# Fitting a nanobody to a PepSY-family protein surface

A surface that mixes acidic, basic and nonpolar side chains with exposed backbone poses an awkward chemical problem: a binder must accommodate opposite charges, satisfy hydrogen bonds and cover greasy patches, all within a small area. Here that surface belonged to a peptidase propeptide and YPEB domain protein from Halieaceae, and the sequence used may be just one domain of it.

Target sequence: MKLILRSMLLLTLTTPISVLMAHDDHGVISEDAAVQIANKTVKQMTFKDMGFQVGQLDSGWKSVSIENIDVVDSKDGFYVVSVTNKSAQEMVYLKIGMKGNVIEARGTNDF

Starting nanobody: QVQLQESGGGLVQPGGSLRLSCAASGTGASLDYMGWYRQAPGKERELVASIAIGRPITYAESVEGRFTISRDNVKNTLYLQMNSLKPEDTAMYYCRDFKWLSWGQGTQVTVSS

The predicted pose of the binder on its target:
Amino acid sequence: MKLILRSMLLLTLTTPISVLMAHDDHGVISEDAAVQIANKTVKQMTFKDMGFQVGQLDSGWKSVSIENIDVVDSKDGFYVVSVTNKSAQEMVYLKIGMKGNVIEARGTNDF
Amino acid sequence: QVQLQESGGGLVQPGGSLRLSCAASGTGASLDYMGWYRQAPGKERELVASIAIGRPITYAESVEGRFTISRDNVKNTLYLQMNSLKPEDTAMYYCRDFKWLSWGQGTQVTVSS
Repeated sequence: MKLILRSMLLLTLTTPISVLMAHDDHGVISEDAAVQIANKTVKQMTFKDMGFQVGQLDSGWKSVSIENIDVVDSKDGFYVVSVTNKSAQEMVYLKIGMKGNVIEARGTNDF
Repeated sequence: QVQLQESGGGLVQPGGSLRLSCAASGTGASLDYMGWYRQAPGKERELVASIAIGRPITYAESVEGRFTISRDNVKNTLYLQMNSLKPEDTAMYYCRDFKWLSWGQGTQVTVSS
């Protein structure tokens, strides 16, 4: 009983608190937060103009699961986050600022 | 904003040939990673061919040996040479820029006797 409760609390604390810890790190979001932002952004790109140079994504991108989203680089001032659409065999790369602002989207990682 | 404009579609008999063109323009336009897709009525859009700097050209199995993708970096134009056309090749053909995730508006290819 106590061990199960501690494991559940540790799992919930590590998963949801990672966003809060990013806020405390000099305003730098965590990699987990960047993944969540990328997940939301890719889905928004299927139905609205986000102001990026890329066009609107096909509706099949709504079904991309979070395990296909990875931080692939951390550069001066931003993360590069990849989003893989396995069924379409396509990738989107998002440039996400350290404060969580999505700056740009491309189909290639040449940031 | 990258704009893509296809041309060269039309009506052709089985066994015939067509050459599609896709002119790329706008800020950041390049032919670094490009492809042709097609969509027949009532079907999902499918990749036909792709070309990327430093990677092998790929083709859908249904078109391999009959279709050839190429590019002219001086004219900033992507091509699809389609030979030995079949009724199954009837579709709207779209140019895709994978770097900027841009689509052209499409050009219709109809293969009918």

All structures and binding effects were computed, and none was measured. Residues are numbered sequentially along each chain, without an antibody numbering scheme.

In the starting model, most contacts came from the nanobody's third binding loop, CDR3. Its R96 and K99 formed salt bridges with target E90 and D110, respectively, while W100 lay against target Q53 and R106, and L101 against target V54 and G107. In CDR1, the backbone of T27 hydrogen-bonded to target Q53, and Y33 rested on target T108. Each mutant was compared with the parent sequence, meaning the best design up to that point. All swaps were in the binder.

## CDR1 and CDR3 along the target's strands

Y33L was expected to bind about as well as the parent sequence. The tyrosine had leaned on target T108, whereas leucine only grazed it. Close aromatic packing there therefore seemed dispensable, but the swap offered no advantage and was not kept.

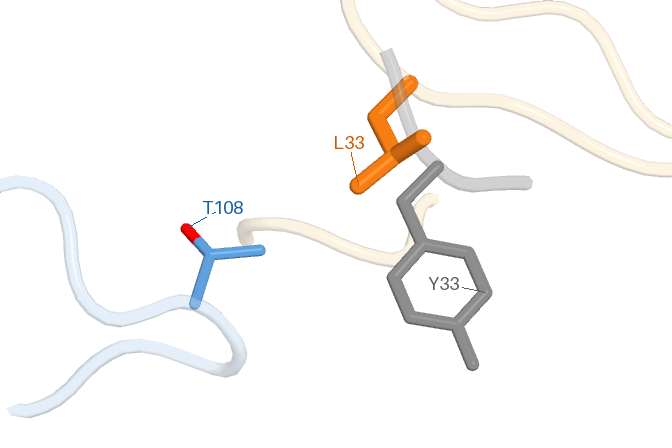
Y33L beside target T108, with the old side chain in gray, the new one in orange and the target in blue. The close-ups each come from a single predicted structure, whose polar contacts are dashed; the text follows the consensus of the predictions, so the two can differ.

L101T gave a mutant expected to be a far weaker binder. Leucine had covered target V54 and G107, and with threonine the complex could not be modelled reliably. Threonine is shorter and carries a hydroxyl, so it probably lacked the reach and nonpolar surface that this spot favored.

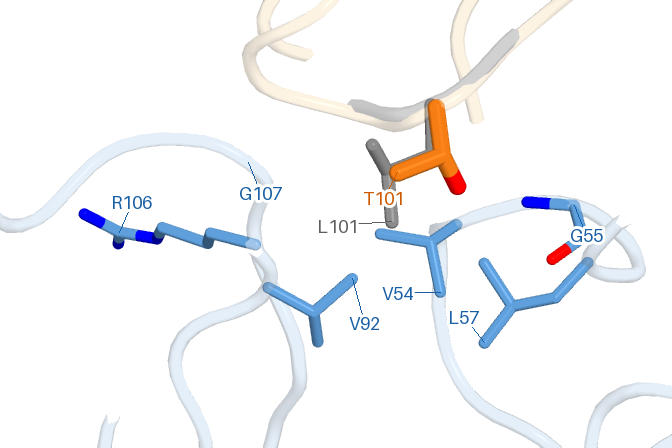
L101T overlaid on the parent's pose, among target V54, L57, V92 and G107.

The double swap R96I/F98Y was expected to weaken binding greatly. Isoleucine could not preserve the salt bridge from R96 to target E90, while F98 had only brushed target G107 and T108. The lost charge was the likelier cause, although the swaps came together and no dependable pose emerged.

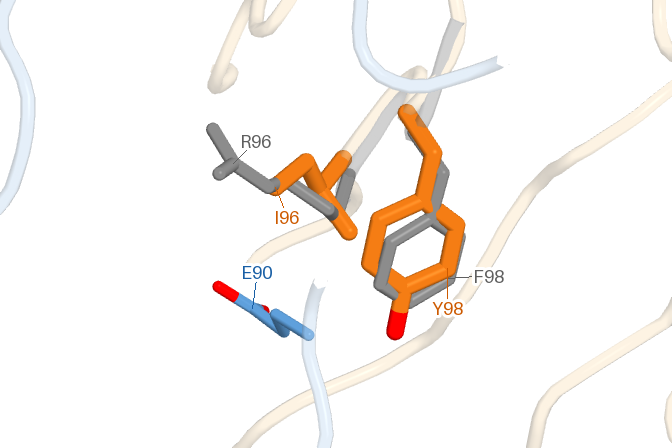
R96I/F98Y superimposed on the parent's pose, near target E90.

With Y33F/R96F, the expectation was a much weaker binder. Phenylalanine retained a ring at the position facing target T108, but at position 96 it removed the partner of target E90. The mutant's placement was uncertain. Since position 33 had already tolerated leucine, suspicion again fell on the loss of arginine.

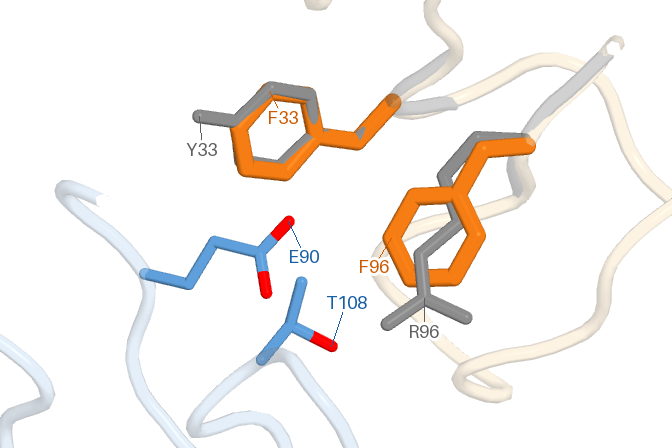
Y33F/R96F placed on the parent's pose, with target E90 and T108.

L101H was expected to be a far weaker binder than its parent. No convincing arrangement replaced leucine's packing against target V54 and G107. Histidine has ample bulk, but its ring is flat and polar, which suggested that size alone could not substitute for a nonpolar chain.

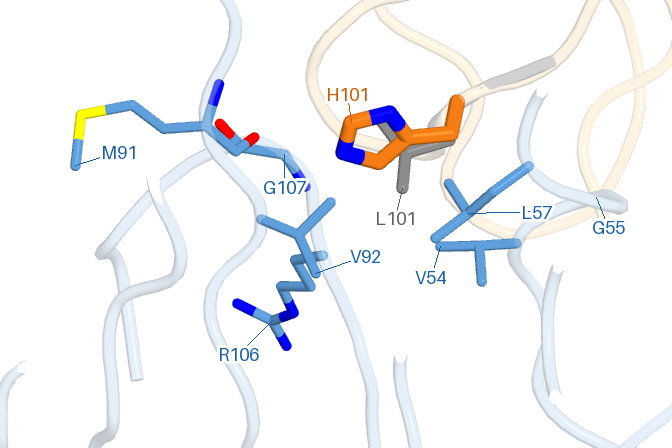
L101H overlaid on the parent's pose, near target V54, L57, V92 and G107.

## CDR3 around target R106, G107 and D110

K99R was expected to be a far stronger binder, and it became the parent sequence. Like lysine, arginine formed a salt bridge with target D110, shared a backbone hydrogen bond with target G107 and sat near the positive charge of target R106. These unchanged contacts did not explain the gain. Possibly arginine's broad guanidinium group, which spreads its charge and offers more hydrogen-bond donors, met the aspartate with better geometry.

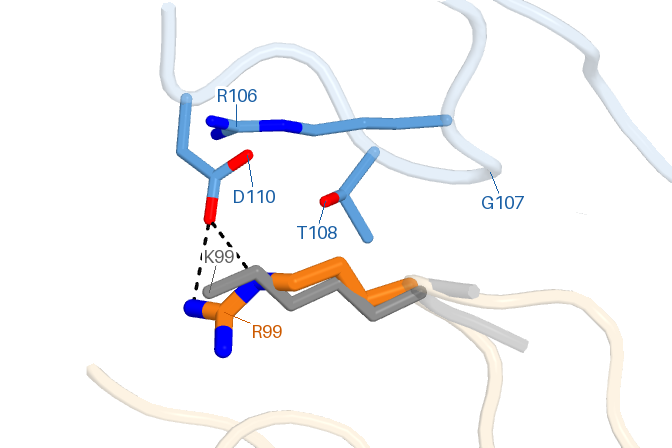
K99R with target R106, G107, T108 and D110.

Adding G28K/L101V produced what was expected to be a much weaker binder. G28, in CDR1, had only skimmed target Q53, and L101 had packed against target V54 and G107. The mutant had no trustworthy pose. Valine is nonpolar but may have been too short, though a penalty from replacing the flexible glycine could not be excluded.

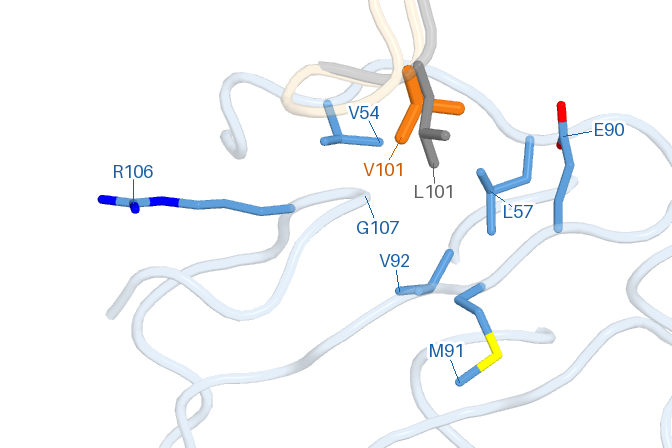
L101V set onto the parent's pose, among target V54, L57, V92 and G107.

L101H, now in the background of K99R, was again expected to bind far more weakly. Leucine's contacts with target V54 and G107 gave way to an unresolved binding mode. The improvement at position 99 evidently could not offset a polar ring at 101.

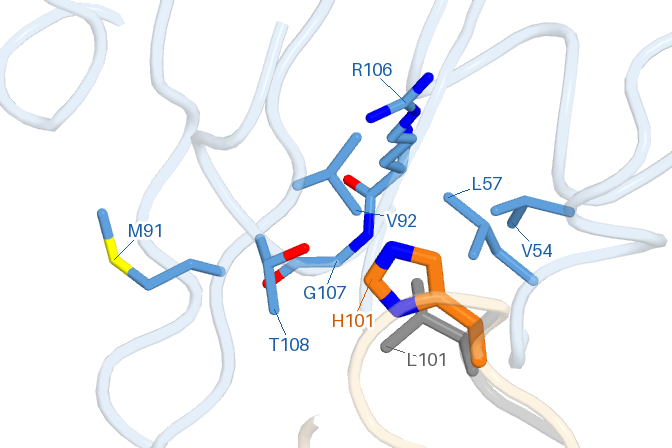
L101H superimposed on the parent's pose, with target V54, L57, V92 and R106.

For Y33R/W100E, much weaker binding was expected. The new contacts looked attractive: R33 hydrogen-bonded to the backbone of target G107, E100 formed a salt bridge with target R106, and binder E44 gained a hydrogen bond to target S59. However, tyrosine's packing on target T108 and tryptophan's on target Q53 and R106 were gone. Charged groups pay a price for shedding water, and the new pairings may not have repaid both that cost and the loss of the large indole surface.

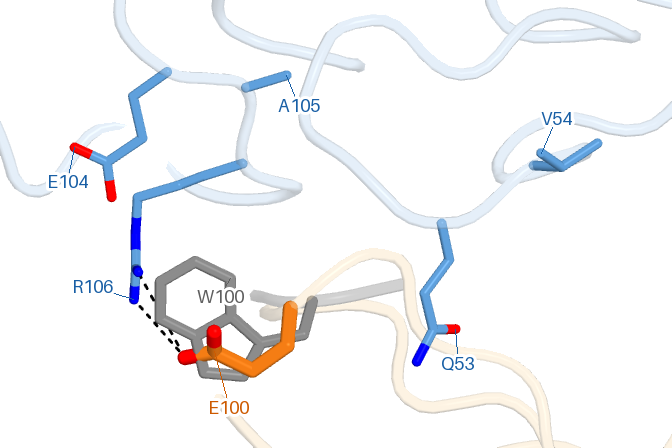
W100E beside target Q53, V54, E104, A105 and R106.

F98H left expected binding essentially unchanged and was not carried forward. Phenylalanine had made only glancing contact with target G107 and T108, whereas histidine formed a backbone-to-backbone hydrogen bond with G107. The position seemed to accept a polar residue, but that extra bond brought no evident benefit.

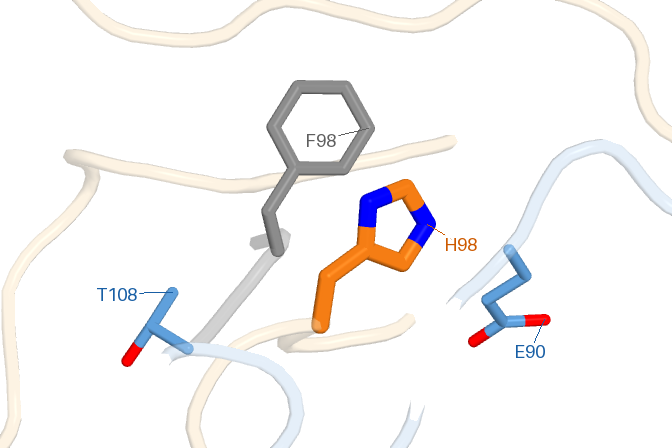
F98H near target E90 and T108.

The G28L/R99N mutant was expected to be a far weaker binder. Asparagine is short and neutral, so it could not reproduce arginine's salt bridge to target D110. That was a plausible cause, but leucine also added bulk near target Q53, and the model was too uncertain to distinguish the effects.

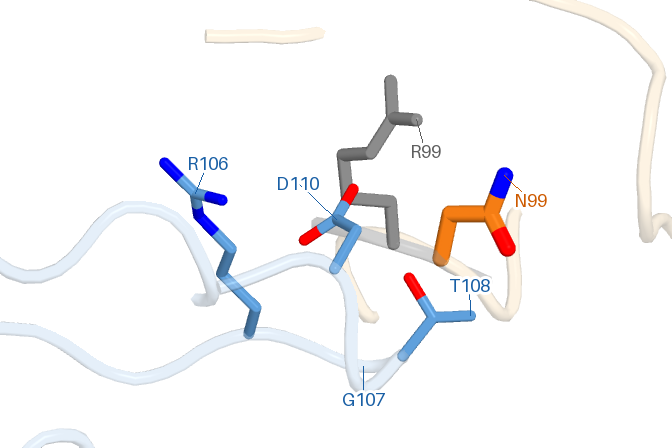
R99N with target R106, G107, T108 and D110.

## CDR2 and CDR3 near target T108 and V92

A52R/F98K was expected to be a stronger binder, and both swaps joined K99R in the parent sequence. In CDR2, A52 had made no lasting contact, while R52 just reached target T108. K98 turned phenylalanine's light touch into a backbone hydrogen bond with target G107. The nanobody framework also engaged: Y37 hydrogen-bonded to target E90, and R45 packed against target D58 and formed a salt bridge with it.

Extra positive charge may have suited this site's acidic residues, but neither swap could be credited alone. Histidine had made the same backbone bond without a gain, so that bond was unlikely to be the whole explanation.

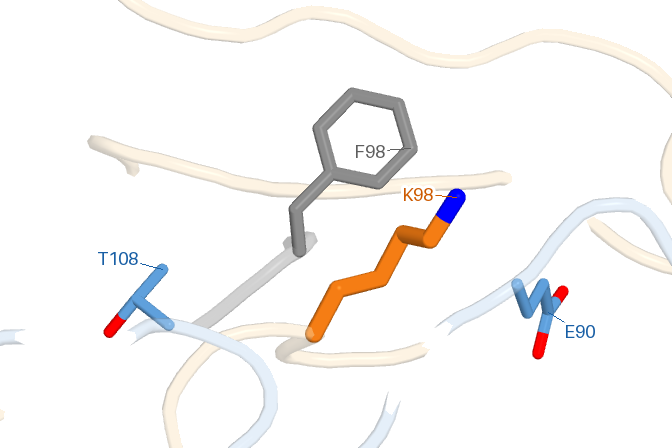
F98K near target E90 and T108.

R52H/L101M was expected to be neither stronger nor weaker to any clear degree, so the parent sequence stayed. In that parent, L101 lay against target V92, A105 and R106. In a shifted pose, methionine reached target V54, L57, W61, V92 and G107, while H52 had no stable partner. The framework links to target E90 and D58 disappeared, but binder T27, Y33 and R99 gained contacts with target Q53, D110 and R106, respectively. A flexible nonpolar chain thus appeared acceptable at 101, although the two swaps might have offset each other.

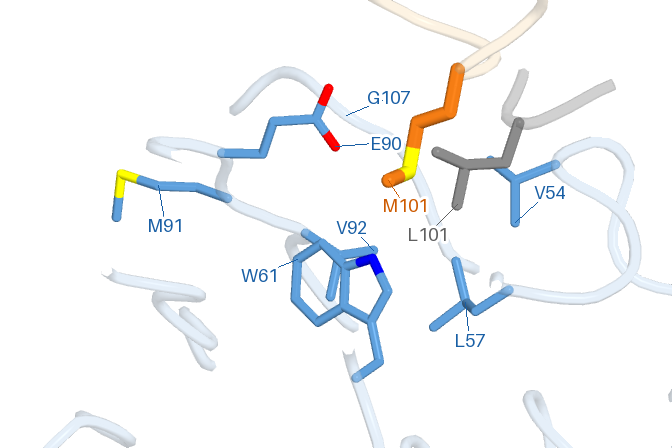
L101M among target V54, L57, W61, V92 and G107.

R52Q yielded a design expected to be a weaker binder. Glutamine lost arginine's marginal contact with target T108, and binder R99 was no longer close to the like charge of target R106. These changes explained little. Longer-range attraction may have favored R52, in which case methionine might have compensated for its absence in the previous mutant.

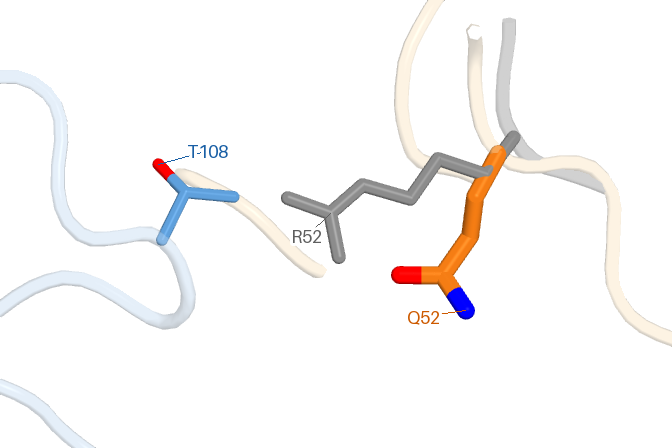
R52Q beside target T108.

K98R/L101F was expected to bind much more weakly than the parent sequence. R98 lacked lysine's backbone bond to target G107, and F101 settled against target V54, L57, V92 and G107 as the nanobody moved. Binder W100 gained packing on target Q53, but R45 lost its hold on target D58, and R96 its hydrogen bond to the backbone of target Q56. A rigid ring may have been harder to accommodate than methionine, though K98R could also have contributed.

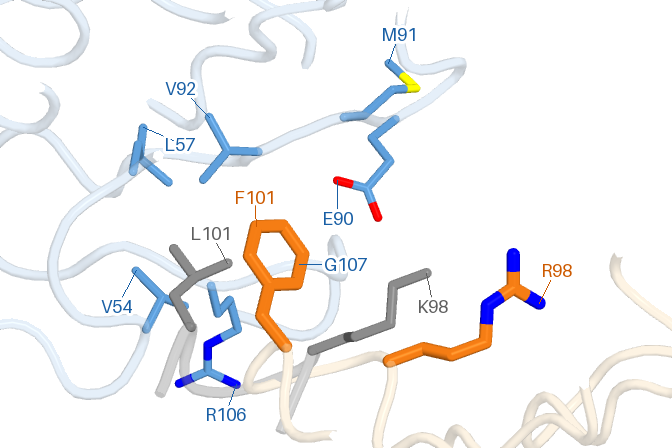
K98R/L101F with target V54, L57, E90, V92 and G107.

## The contacts with target E90 and D110

R96I/L101T was expected to make the nanobody a far weaker binder. It removed the arginine that linked target E90 and the Q56 backbone, along with the leucine that covered target V92, A105 and R106. No reliable complex was predicted. L101T alone had been very damaging, so this result said little about position 96 itself.

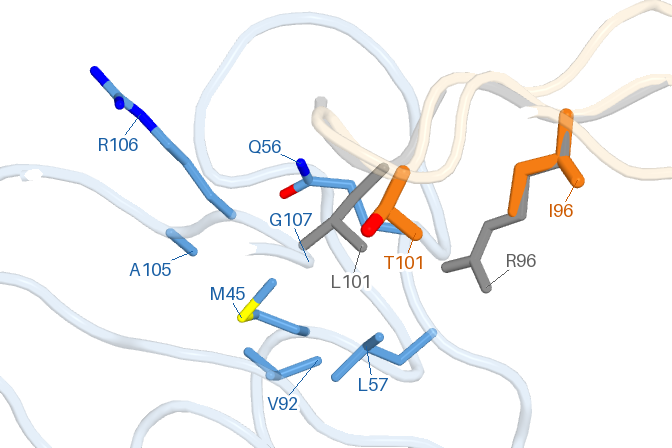
R96I/L101T overlaid on the parent's pose, near target Q56, V92, A105 and R106.

From R99M, a much weaker binder was expected. Methionine kept the backbone bond to target G107 but lost the salt bridge to target D110 and the packing on T108. The pose changed, bringing binder Q1 to target F52 and Q53, and binder T27 to target Q53. Meanwhile, binder R45 lost its packing on target D58, and binder R96 and K98 lost their hydrogen bonds to the target backbone. Pairing with D110 apparently mattered more than relieving repulsion from target R106.

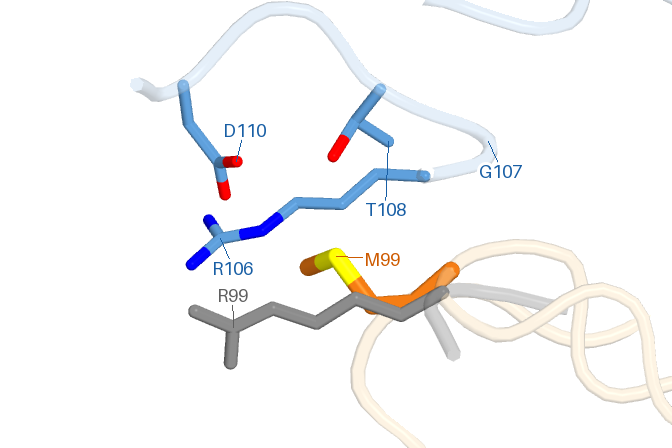
R99M with target R106, G107, T108 and D110.

## CDR1 and CDR2

G28F/I53S was expected to be a weaker binder and was set aside. Neither position touched the target consistently before or after the swaps, so direct contacts offered no explanation. Binder R45 did lose its packing against target D58, perhaps an indirect effect of altered loop shape.

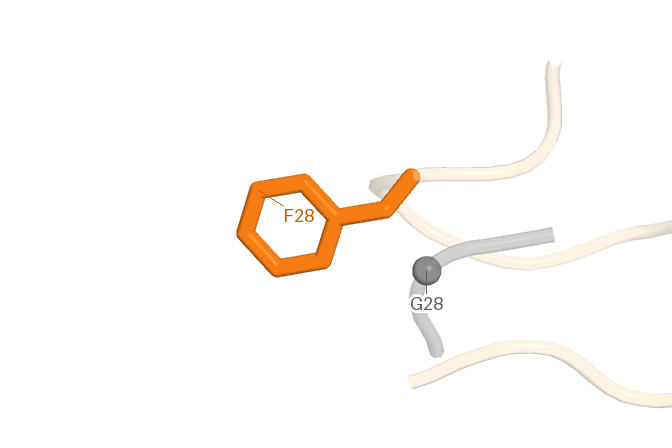
G28F, with no target residue near enough to be drawn.

## The whole interface

The best design carried A52R/F98K/K99R and was expected to be a far stronger binder than the starting nanobody. Its interface was predicted with moderate confidence.

Final sequence: QVQLQESGGGLVQPGGSLRLSCAASGTGASLDYMGWYRQAPGKERELVASIRIGRPITYAESVEGRFTISRDNVKNTLYLQMNSLKPEDTAMYYCRDKRWLSWGQGTQVTVSS

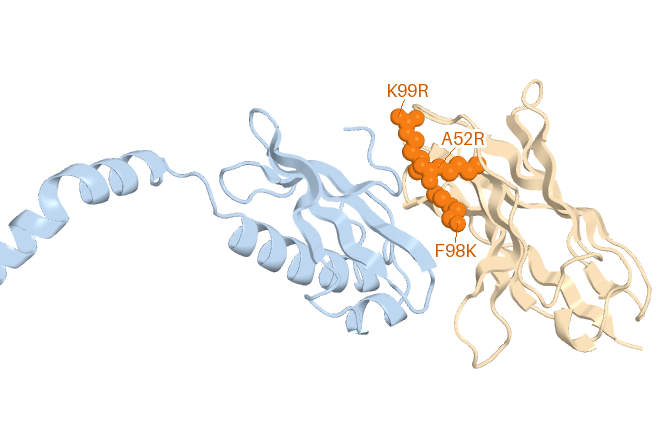
The final complex, with the target in pale blue, the binder in pale orange and the side chains of A52R/F98K/K99R as orange spheres.

The predictions favored a CDR3 that placed positive charges against the target's acids and paired its backbone with target G107. Arginine at binder position 99, facing target D110, had the clearest support. R96, facing target E90, and the aromatic W100, lying on target R106, also appeared worth keeping, although neither was changed alone. Position 101 favored a nonpolar chain with enough reach for the patch around target V92, either leucine or possibly methionine.

Around this core, binder Y37, R45 and W103 supplied framework contacts to target E90, D58 and the Q53 and Q56 pair, respectively. R52 and K98 helped in combination, while position 33 tolerated leucine and position 98 histidine. The predictions argued against short or polar residues at 101 and neutral ones at 99, and more tentatively against phenylalanine at 101, nonpolar residues at 96 and trading the tryptophan at 100 for a salt bridge.